Substitutions in a minibinder against a DUF3990 domain-containing protein

The target is a DUF3990 domain-containing protein, or possibly one domain of it. Its binding site spans helices and loops, and the binder, a 92-residue miniprotein, meets it mainly with its third strand and first helix.

Target sequence: MKKILYHGSEFLIEKPEFGKGARHNDYGRGFYCTENIELAREWACAKQKNGYVNIYELDMEGLKVLNLNDSKYHILNWLAILADNRTYWQNGSIAEEAKKYIKEHFLIDITPYDIIVGYRADDSYFSFAQDFVSGVISLEKLSEAMRLGKLGEQIVLKSPKAFETIYFQNYENVDAEIYYIKKAEREREARREYRRRKKESADIHELFMLDIMREGMENGDTRLFR

Starting binder sequence: SNAGRKLLKSAISVERDGDKLTGKVAWEMLENGKLRKLSTEVTEDVEDAEAFLKNVLDLVKKLVGDDTPQQRADAKAVSDEVTAKWEAALAQ

In silico complex, binder last:
């Protein structure tokens, strides 16, 4: 199966190279792409400067894919990977216990996979994840925030094998005067919609991080699949 | 059921720095006979101040419980203090 992928950057990248990139991204070091060209355009201008959308074809044949949005996973599997890779979190003993619990009970070993597919945890989504581990929002609200974010899925190349099957097709120049503003607007709209839903009362049966820890919930508990 | 919980102490602060609110809440509790010292710190934009308050109040209720008259009284007392400190911080 072949996919068209976009990567927004300040640079033209005709040949993505294995081993480059920041170690503390959502899913660790890798080449981060999207199937959504609008998101790639927004990310091309993240530094408020003109940039590029790099356009690739990826041949998926023979690659092992971890799709965190598959129905066999729940949001805490995603959050465990995020907690394992991101380094800045809110203070407090509830948050510290939560991060430890989540990593101990819900972490998936990502090392066997060539490709990881999952949500993007930009600043808005990371804030929601922090609120959850601090105990102030429910699992249901976190799951809804991730679904409503419209920031789409990331497709991340992790292995040398994956890097051998991505082929540069074309590029697009991106005007920051348009797309930096659009990025800010998308983030504000997503946050506004989430806030609107947060004003709806939490059901007393919604799961909070304290409930999960107090009950000793494990990875297979069906209540985690929200 | 949270009937085995008893609040012993609480300490609450809400501070405003520009367009950010930071709430810090610390508790000492008995949970099923064991002493637990718990804390949380949450920072939000001032434009989100109402949602911030609601979320902290929900946490207080979840933490303290509401199965017994004492739990309900304690949760109300902590919630009233959080609300008062939140109001004071917004007035800064």
């Amino acid at each position: 199966m072949k996919k068209i992928l976009y990567h927004g950057s300040e640079f033209l990248i005709e040949k993505p190279e294995f081993g480059k990139g920041a170690r503390h991204n959502d899913y660790g070091r890798g080449f981060y792409c999207t199937e959504n060209i609008e998101l790639a355009r927004e990310w091309a201008c993240a530094k408020q400067k003109n940039g590029y959308v790099n356009i690739y074809e990826l041949d998926m044949e023979g690659l092992k894919v971890l799709n965190l949005n598959d129905s066999k996973y729940h949001i805490l599997n995603w959050l465990a990977i995020l907690a394992d890779n991101r380094t800045y979190w809110q203070n407090g003993s509830i948050a510290e216990e939560a991060k430890k619990y989540i990593k101990e009970h819900f972490l998936i070993d990502i090392t066997p996979y060539d490709i990881i597919v999952g949500y993007r945890a930009d600043d808005s989504y990371f804030s929601f994840a922090q609120d959850f581990v601090s105990g102030v929002i429910s699992l249901e609200k976190l799951s809804e925030a991730m679904r409503l974010g419209k920031l789409g899925e990331q497709i991340v190349l992790k292995s040398p094998k994956a890097f051998e099957t991505i082929y540069f097709q074309n590029y697009e120049n991106v005007d920051a005067e348009i797309y930096y503003i659009k990025k800010a607007e998308r983030e504000r709209e997503a946050r506004r919609e989430y806030r609107r839903r947060k004003k709806e009362s939490a059901d007393i049966h919604e799961l909070f991080m304290l409930d999960i820890m107090r009950e000793g919930m494990e990875n297979g508990d069906t209540r985690l699949f929200r | 059921s949270n009937a085995g919980r008893k609040l012993l102490k609480s300490a609450i602060s809400v501070e405003r720095d520009g367009d950010k609110l930071t709430g810090k809440v610390a508790w000492e509790m008995l949970e099923n006979g064991k002493l637990r010292k718990l804390s949380t710190e949450v920072t939000e934009d001032v434009e989100d101040a109402e949602a911030f308050l609601k979320n902290v109040l929900d946490l207080v209720k979840k933490l303290v419980g509401d199965d017994t008259p004492q739990q309900r009284a304690d949760a109300k007392a902590v919630s009233d203090e959080v609300t008062a400190k939140w109001e004071a911080a917004l007035a800064q």

The binder's third strand forms backbone hydrogen bonds with target Asn91, Ser93 and Ile94. Its first helix runs from target Arg195 past Val136 to Phe208, Leu210, Asp211 and Arg214. Every structure and outcome here is a model's estimate, presumably reasonable but not measured. Each step is made on the working design, the best so far.

Step 1 makes two substitutions in the helix, L59F and K62F. Binder Leu59 rests on target Gly135 and Val136, while Lys62 lies against target Phe208, pairs with Asp211 and hydrogen-bonds through its backbone to Arg214. Predicted binding after the pair is weaker, and the starting design stays. Both rings reach target Leu210, but binder Leu63 loses that contact and the polar bonds at position 62 disappear. Crowding or lost polar bonding could be responsible.

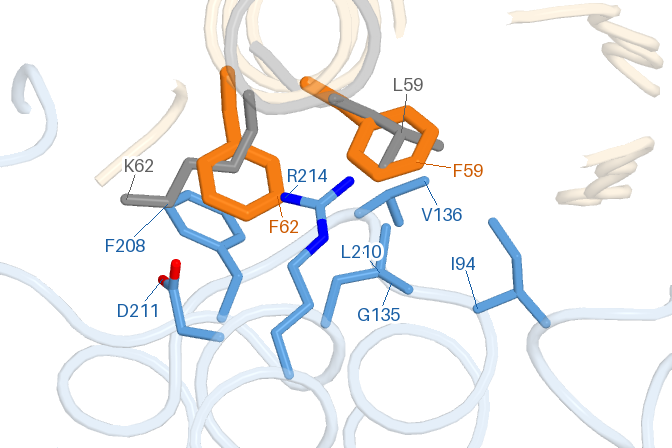
L59F and K62F, with old side chains gray, new ones orange and target residues blue, including Val136, Leu210 and Asp211. The close-ups each come from a single predicted structure, whose polar contacts are dashed; the text goes by what most predictions agree on, which may be fewer bonds.

Step 2 is R36I in the third strand, where the arginine forms a salt bridge with target Glu97. The variant is expected to keep the affinity of the working design and is not adopted. Isoleucine finds no lasting contact, which suggests the bridge contributes little.

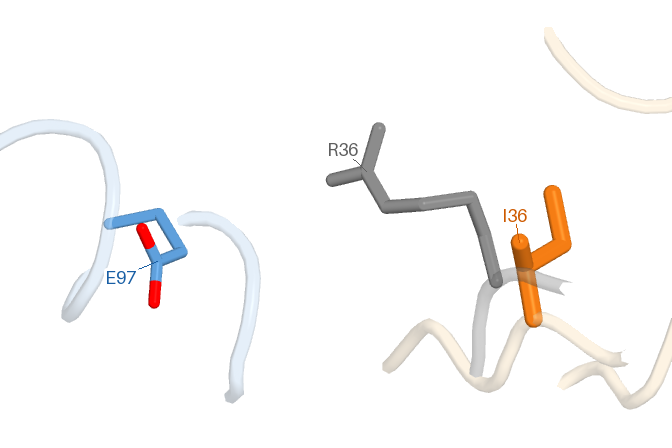
R36I beside target Glu97.

Step 3, D48H, replaces a helix aspartate that lies against target Arg195 and pairs with its charge. Relative to the working design, it seems to leave modelled complex formation unaffected, so Asp48 stays. Histidine still leans on the arginine without a salt bridge, and that may suffice.

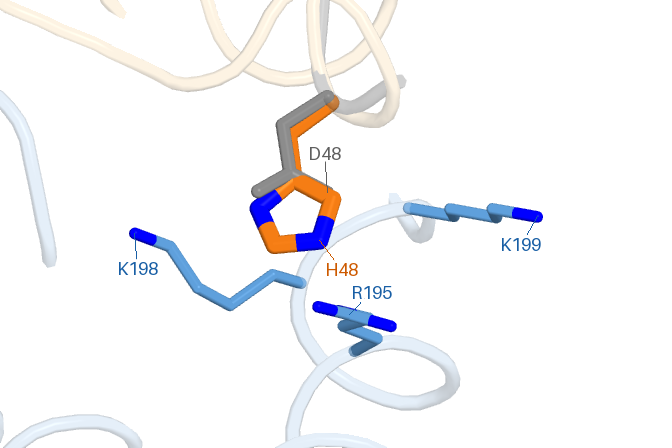
D48H near target Arg195, Lys198 and Lys199, with the old binder laid onto the new pose.

Step 4 combines E31K and E44D. Binder Glu31, in the second strand, bridges to target Arg214, and Glu44, in the third, sits near the similarly charged target Asp131. Computed binding is weaker, and both are dropped. Asp44 remains near Asp131 but gains bridges to target Arg191 and Lys198, while Lys31 has no stable partner. Reversing the charge facing Arg214 is a plausible cause, though it is not tested alone.

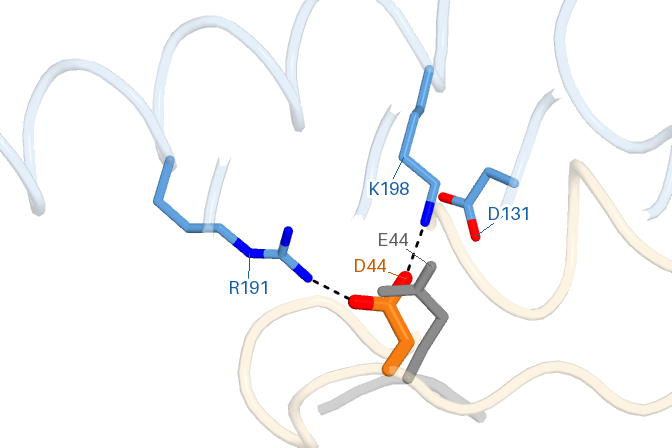
E44D among target Asp131, Arg191 and Lys198.

Step 5 places E41Q and T43N in the third strand. Binder Glu41 hydrogen-bonds to target Asn91 by both backbone and side chain, and Thr43 grazes target Gln90. The variant is predicted to retain the same affinity and is set aside. Gln41 loses the side-chain bond but keeps the backbone pairing, which may matter more. Asn43 remains peripheral.

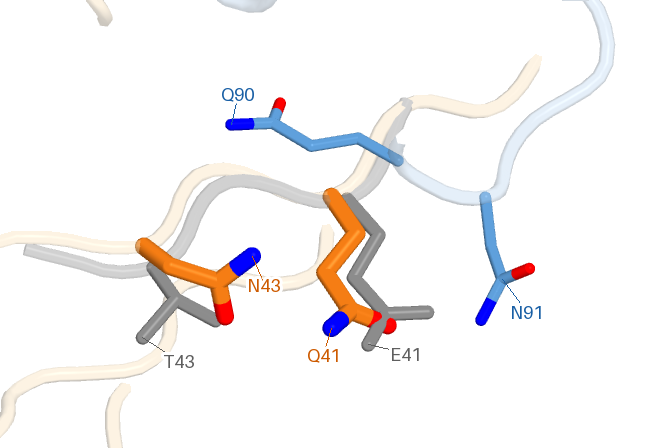
E41Q and T43N alongside target Gln90 and Asn91.

Step 6 is N55G, at a helix asparagine that rests on target Val136. In the model it seems to favor complex formation, and it enters the working design. Glycine hardly reaches Val136, while binder Asp58 now meets target Phe208. Glycine usually costs helix stability, but removing the side chain may let this helix settle better against the target.

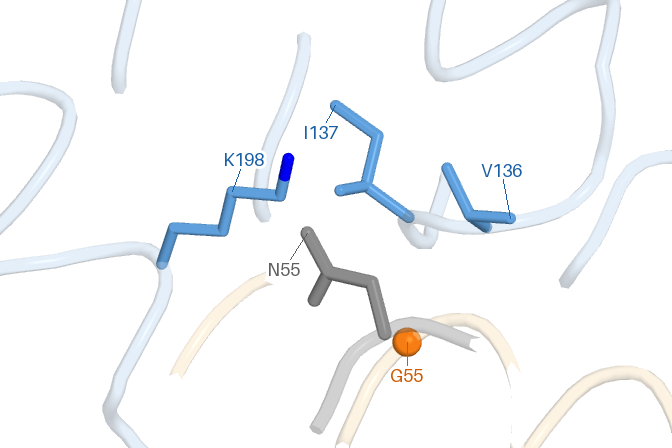
N55G near target Val136, Ile137 and Lys198.

Step 7, A51Q, lengthens a helix residue tucked against target Lys198 and Lys199. Predicted binding is the same, so alanine stays. Glutamine touches only Lys198. Elsewhere, binder Val42 and Leu63 gain contacts with target Val136 and Ile94, while binder Asp58 leaves Phe208, so gains and losses may cancel.

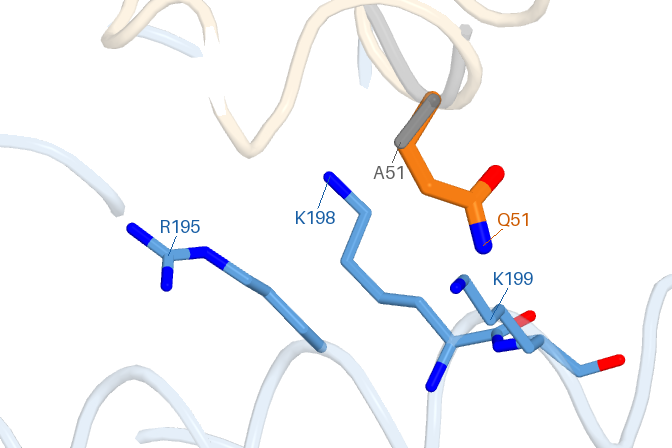
A51Q facing target Arg195, Lys198 and Lys199.

Step 8, A51E, puts a negative charge in place of the same alanine beside the two target lysines. This variant is expected to match the working design in affinity and is not kept. Glutamate lies along target Arg195 and Lys198 without forming a salt bridge, perhaps why the complementary charge brings no benefit.

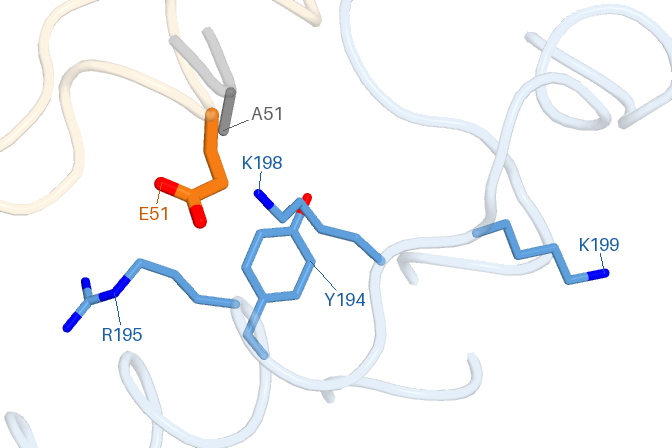
A51E with target Tyr194, Arg195, Lys198 and Lys199.

Step 9 pairs E44Y with D48R. In the working design, Glu44 bridges to target Lys198 near Asp131, and Asp48 bridges to target Arg195. Computed complex formation seems unaffected, and both acids stay. Tyr44 has no persistent contact, and Arg48 lies against Arg195 despite the like charge. New contacts, including a backbone bond from binder Glu41 to target Asn91, may offset the lost bridges.

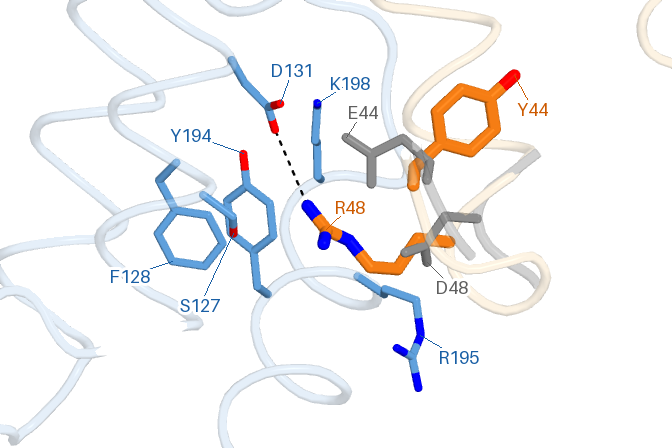
E44Y and D48R near target Asp131, Arg195 and Lys198.

Step 10 is K62N, at the helix lysine that touches target Phe208, Asp211 and Arg214. Modelled binding is unchanged, and lysine is retained. Asparagine hydrogen-bonds to Asp211 and Arg214 and touches target Leu210. Neutral polar bonds apparently can stand in for the salt bridge.

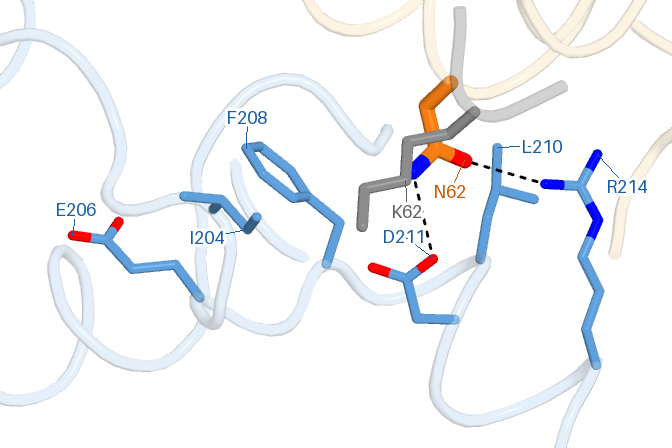
K62N among target Phe208, Leu210, Asp211 and Arg214.

Step 11, R5L, changes a first-strand arginine lying against target Arg214. The variant is predicted to gain affinity and becomes the working design. Leucine keeps that contact, and binder Lys62 adds a hydrogen bond to the backbone of target Glu206. The likely reason is relief of repulsion between two positive charges without loss of packing.

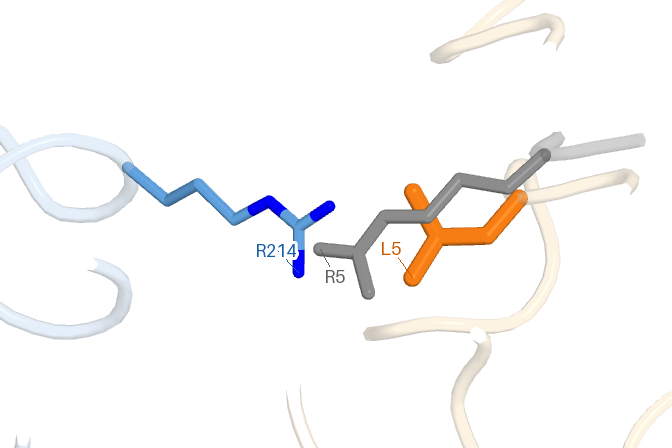
R5L next to target Arg214.

Step 12 brings F52Q and K54V to the helix. Binder Phe52 has no consistent target contact, and Lys54 touches target Ser201. Relative to the working design, the pair seems to favor complex formation in the model, and both are carried forward. Val54 sits against target Lys199 and Ser201, and Gln52 just brushes Lys198. Binder Asp48 gains a bridge to target Arg191, and binder Asp58 hydrogen-bonds to Ser201 and the backbone of target Ala202. The helix may fit this loop better, though neither substitution can be credited alone.

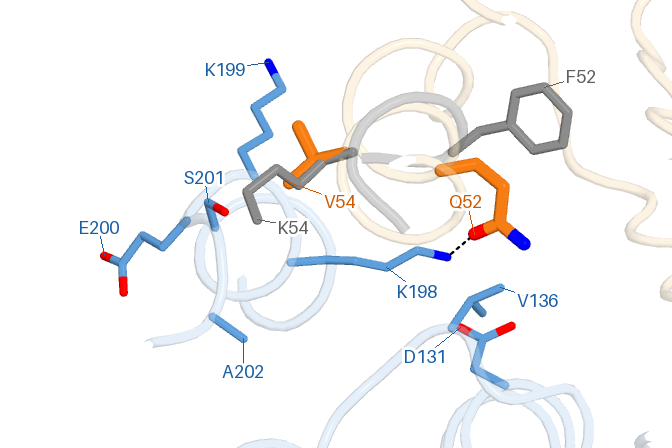
F52Q and K54V near target Lys198, Lys199 and Ser201.

Step 13, D58I, replaces the helix aspartate that bonds to target Ser201 and Ala202 and touches Phe208. Predicted binding is about the same, so aspartate stays. Isoleucine nestles against target Ile204 and Phe208, while binder Val54 loses its contacts. Hydrophobic packing seems to compensate for the lost hydrogen bonds.

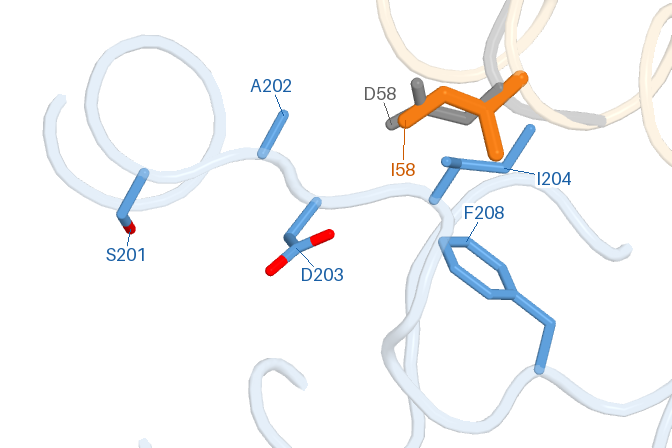
D58I beside target Ser201, Ala202, Ile204 and Phe208.

Step 14 combines A51D and K62F. Binder Ala51 touches target Lys198 and Lys199, while Lys62 engages target Phe208, Asp211, Arg214 and the backbone of Ile204 and Glu206. The variant is expected to lose a great deal of affinity and is dropped. Asp51 gains a bridge to target Arg195, but binder Glu44 and Glu50 lose theirs to the two lysines. Phe62 lies on target Leu210 and Arg214 without polar bonds, and binder Leu5 loses Arg214. Together with step 1, this casts suspicion on phenylalanine at position 62, although neither step isolates it.

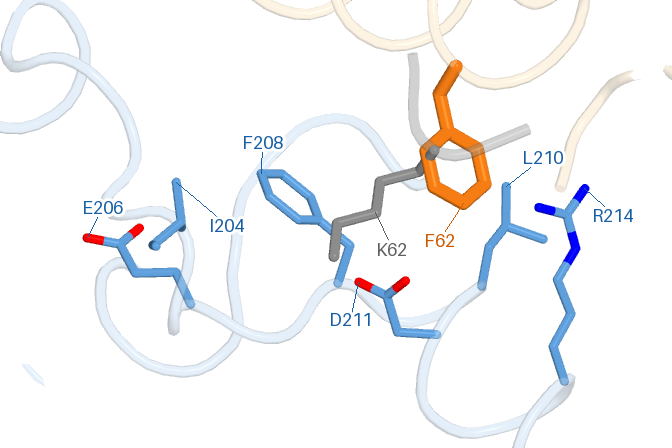
K62F among target Ile204, Glu206, Leu210, Asp211 and Arg214.

Step 15 is L63K, at a helix leucine that rests on target Leu210 and bonds through its backbone to Arg214. In the model it seems to disfavor complex formation strongly, so leucine stays. Lysine keeps both contacts but brings a positive charge close to Arg214. Repulsion and the cost of placing a charge against a hydrophobic residue probably explain the loss.

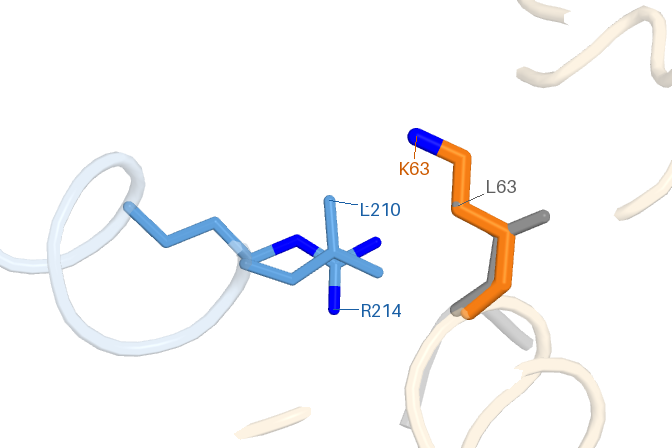
L63K against target Leu210 and Arg214.

The best design overall is the one from step 12, carrying R5L, F52Q, K54V and N55G. It is predicted to bind far better than the starting design, and its interface is modelled with confidence.

Final binder sequence: SNAGLKLLKSAISVERDGDKLTGKVAWEMLENGKLRKLSTEVTEDVEDAEAQLVGVLDLVKKLVGDDTPQQRADAKAVSDEVTAKWEAALAQ

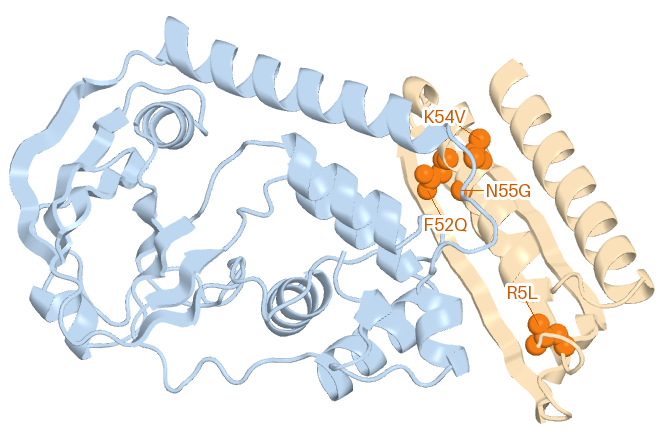
The final complex, with the target pale blue, the binder pale orange and side chains that differ from the start as orange spheres.

The predictions favor a binder whose third strand pairs through Ser39 with target Ser93 and Ile94, and whose helix lays Leu59 on target Ile94, Gly135 and Val136. Around target Leu210 and Arg214, they favor leucine at binder positions 5 and 63, and probably an acid at 31. Position 62 suits a polar side chain that can bond to target Asp211, with lysine and asparagine comparable. Earlier in the helix, they prefer glycine to asparagine at 55, along with the combination of Gln52 and Val54.

Binder positions 36, 41, 43, 44, 48 and 58 each tolerate a change without predicted gain, and 51 accepts glutamine or glutamate, so several salt bridges look replaceable. The main thing to avoid is positive charge close to target Arg214, at binder positions 5 and 63 and possibly 31. With less certainty, the predictions also argue against phenylalanine at 62.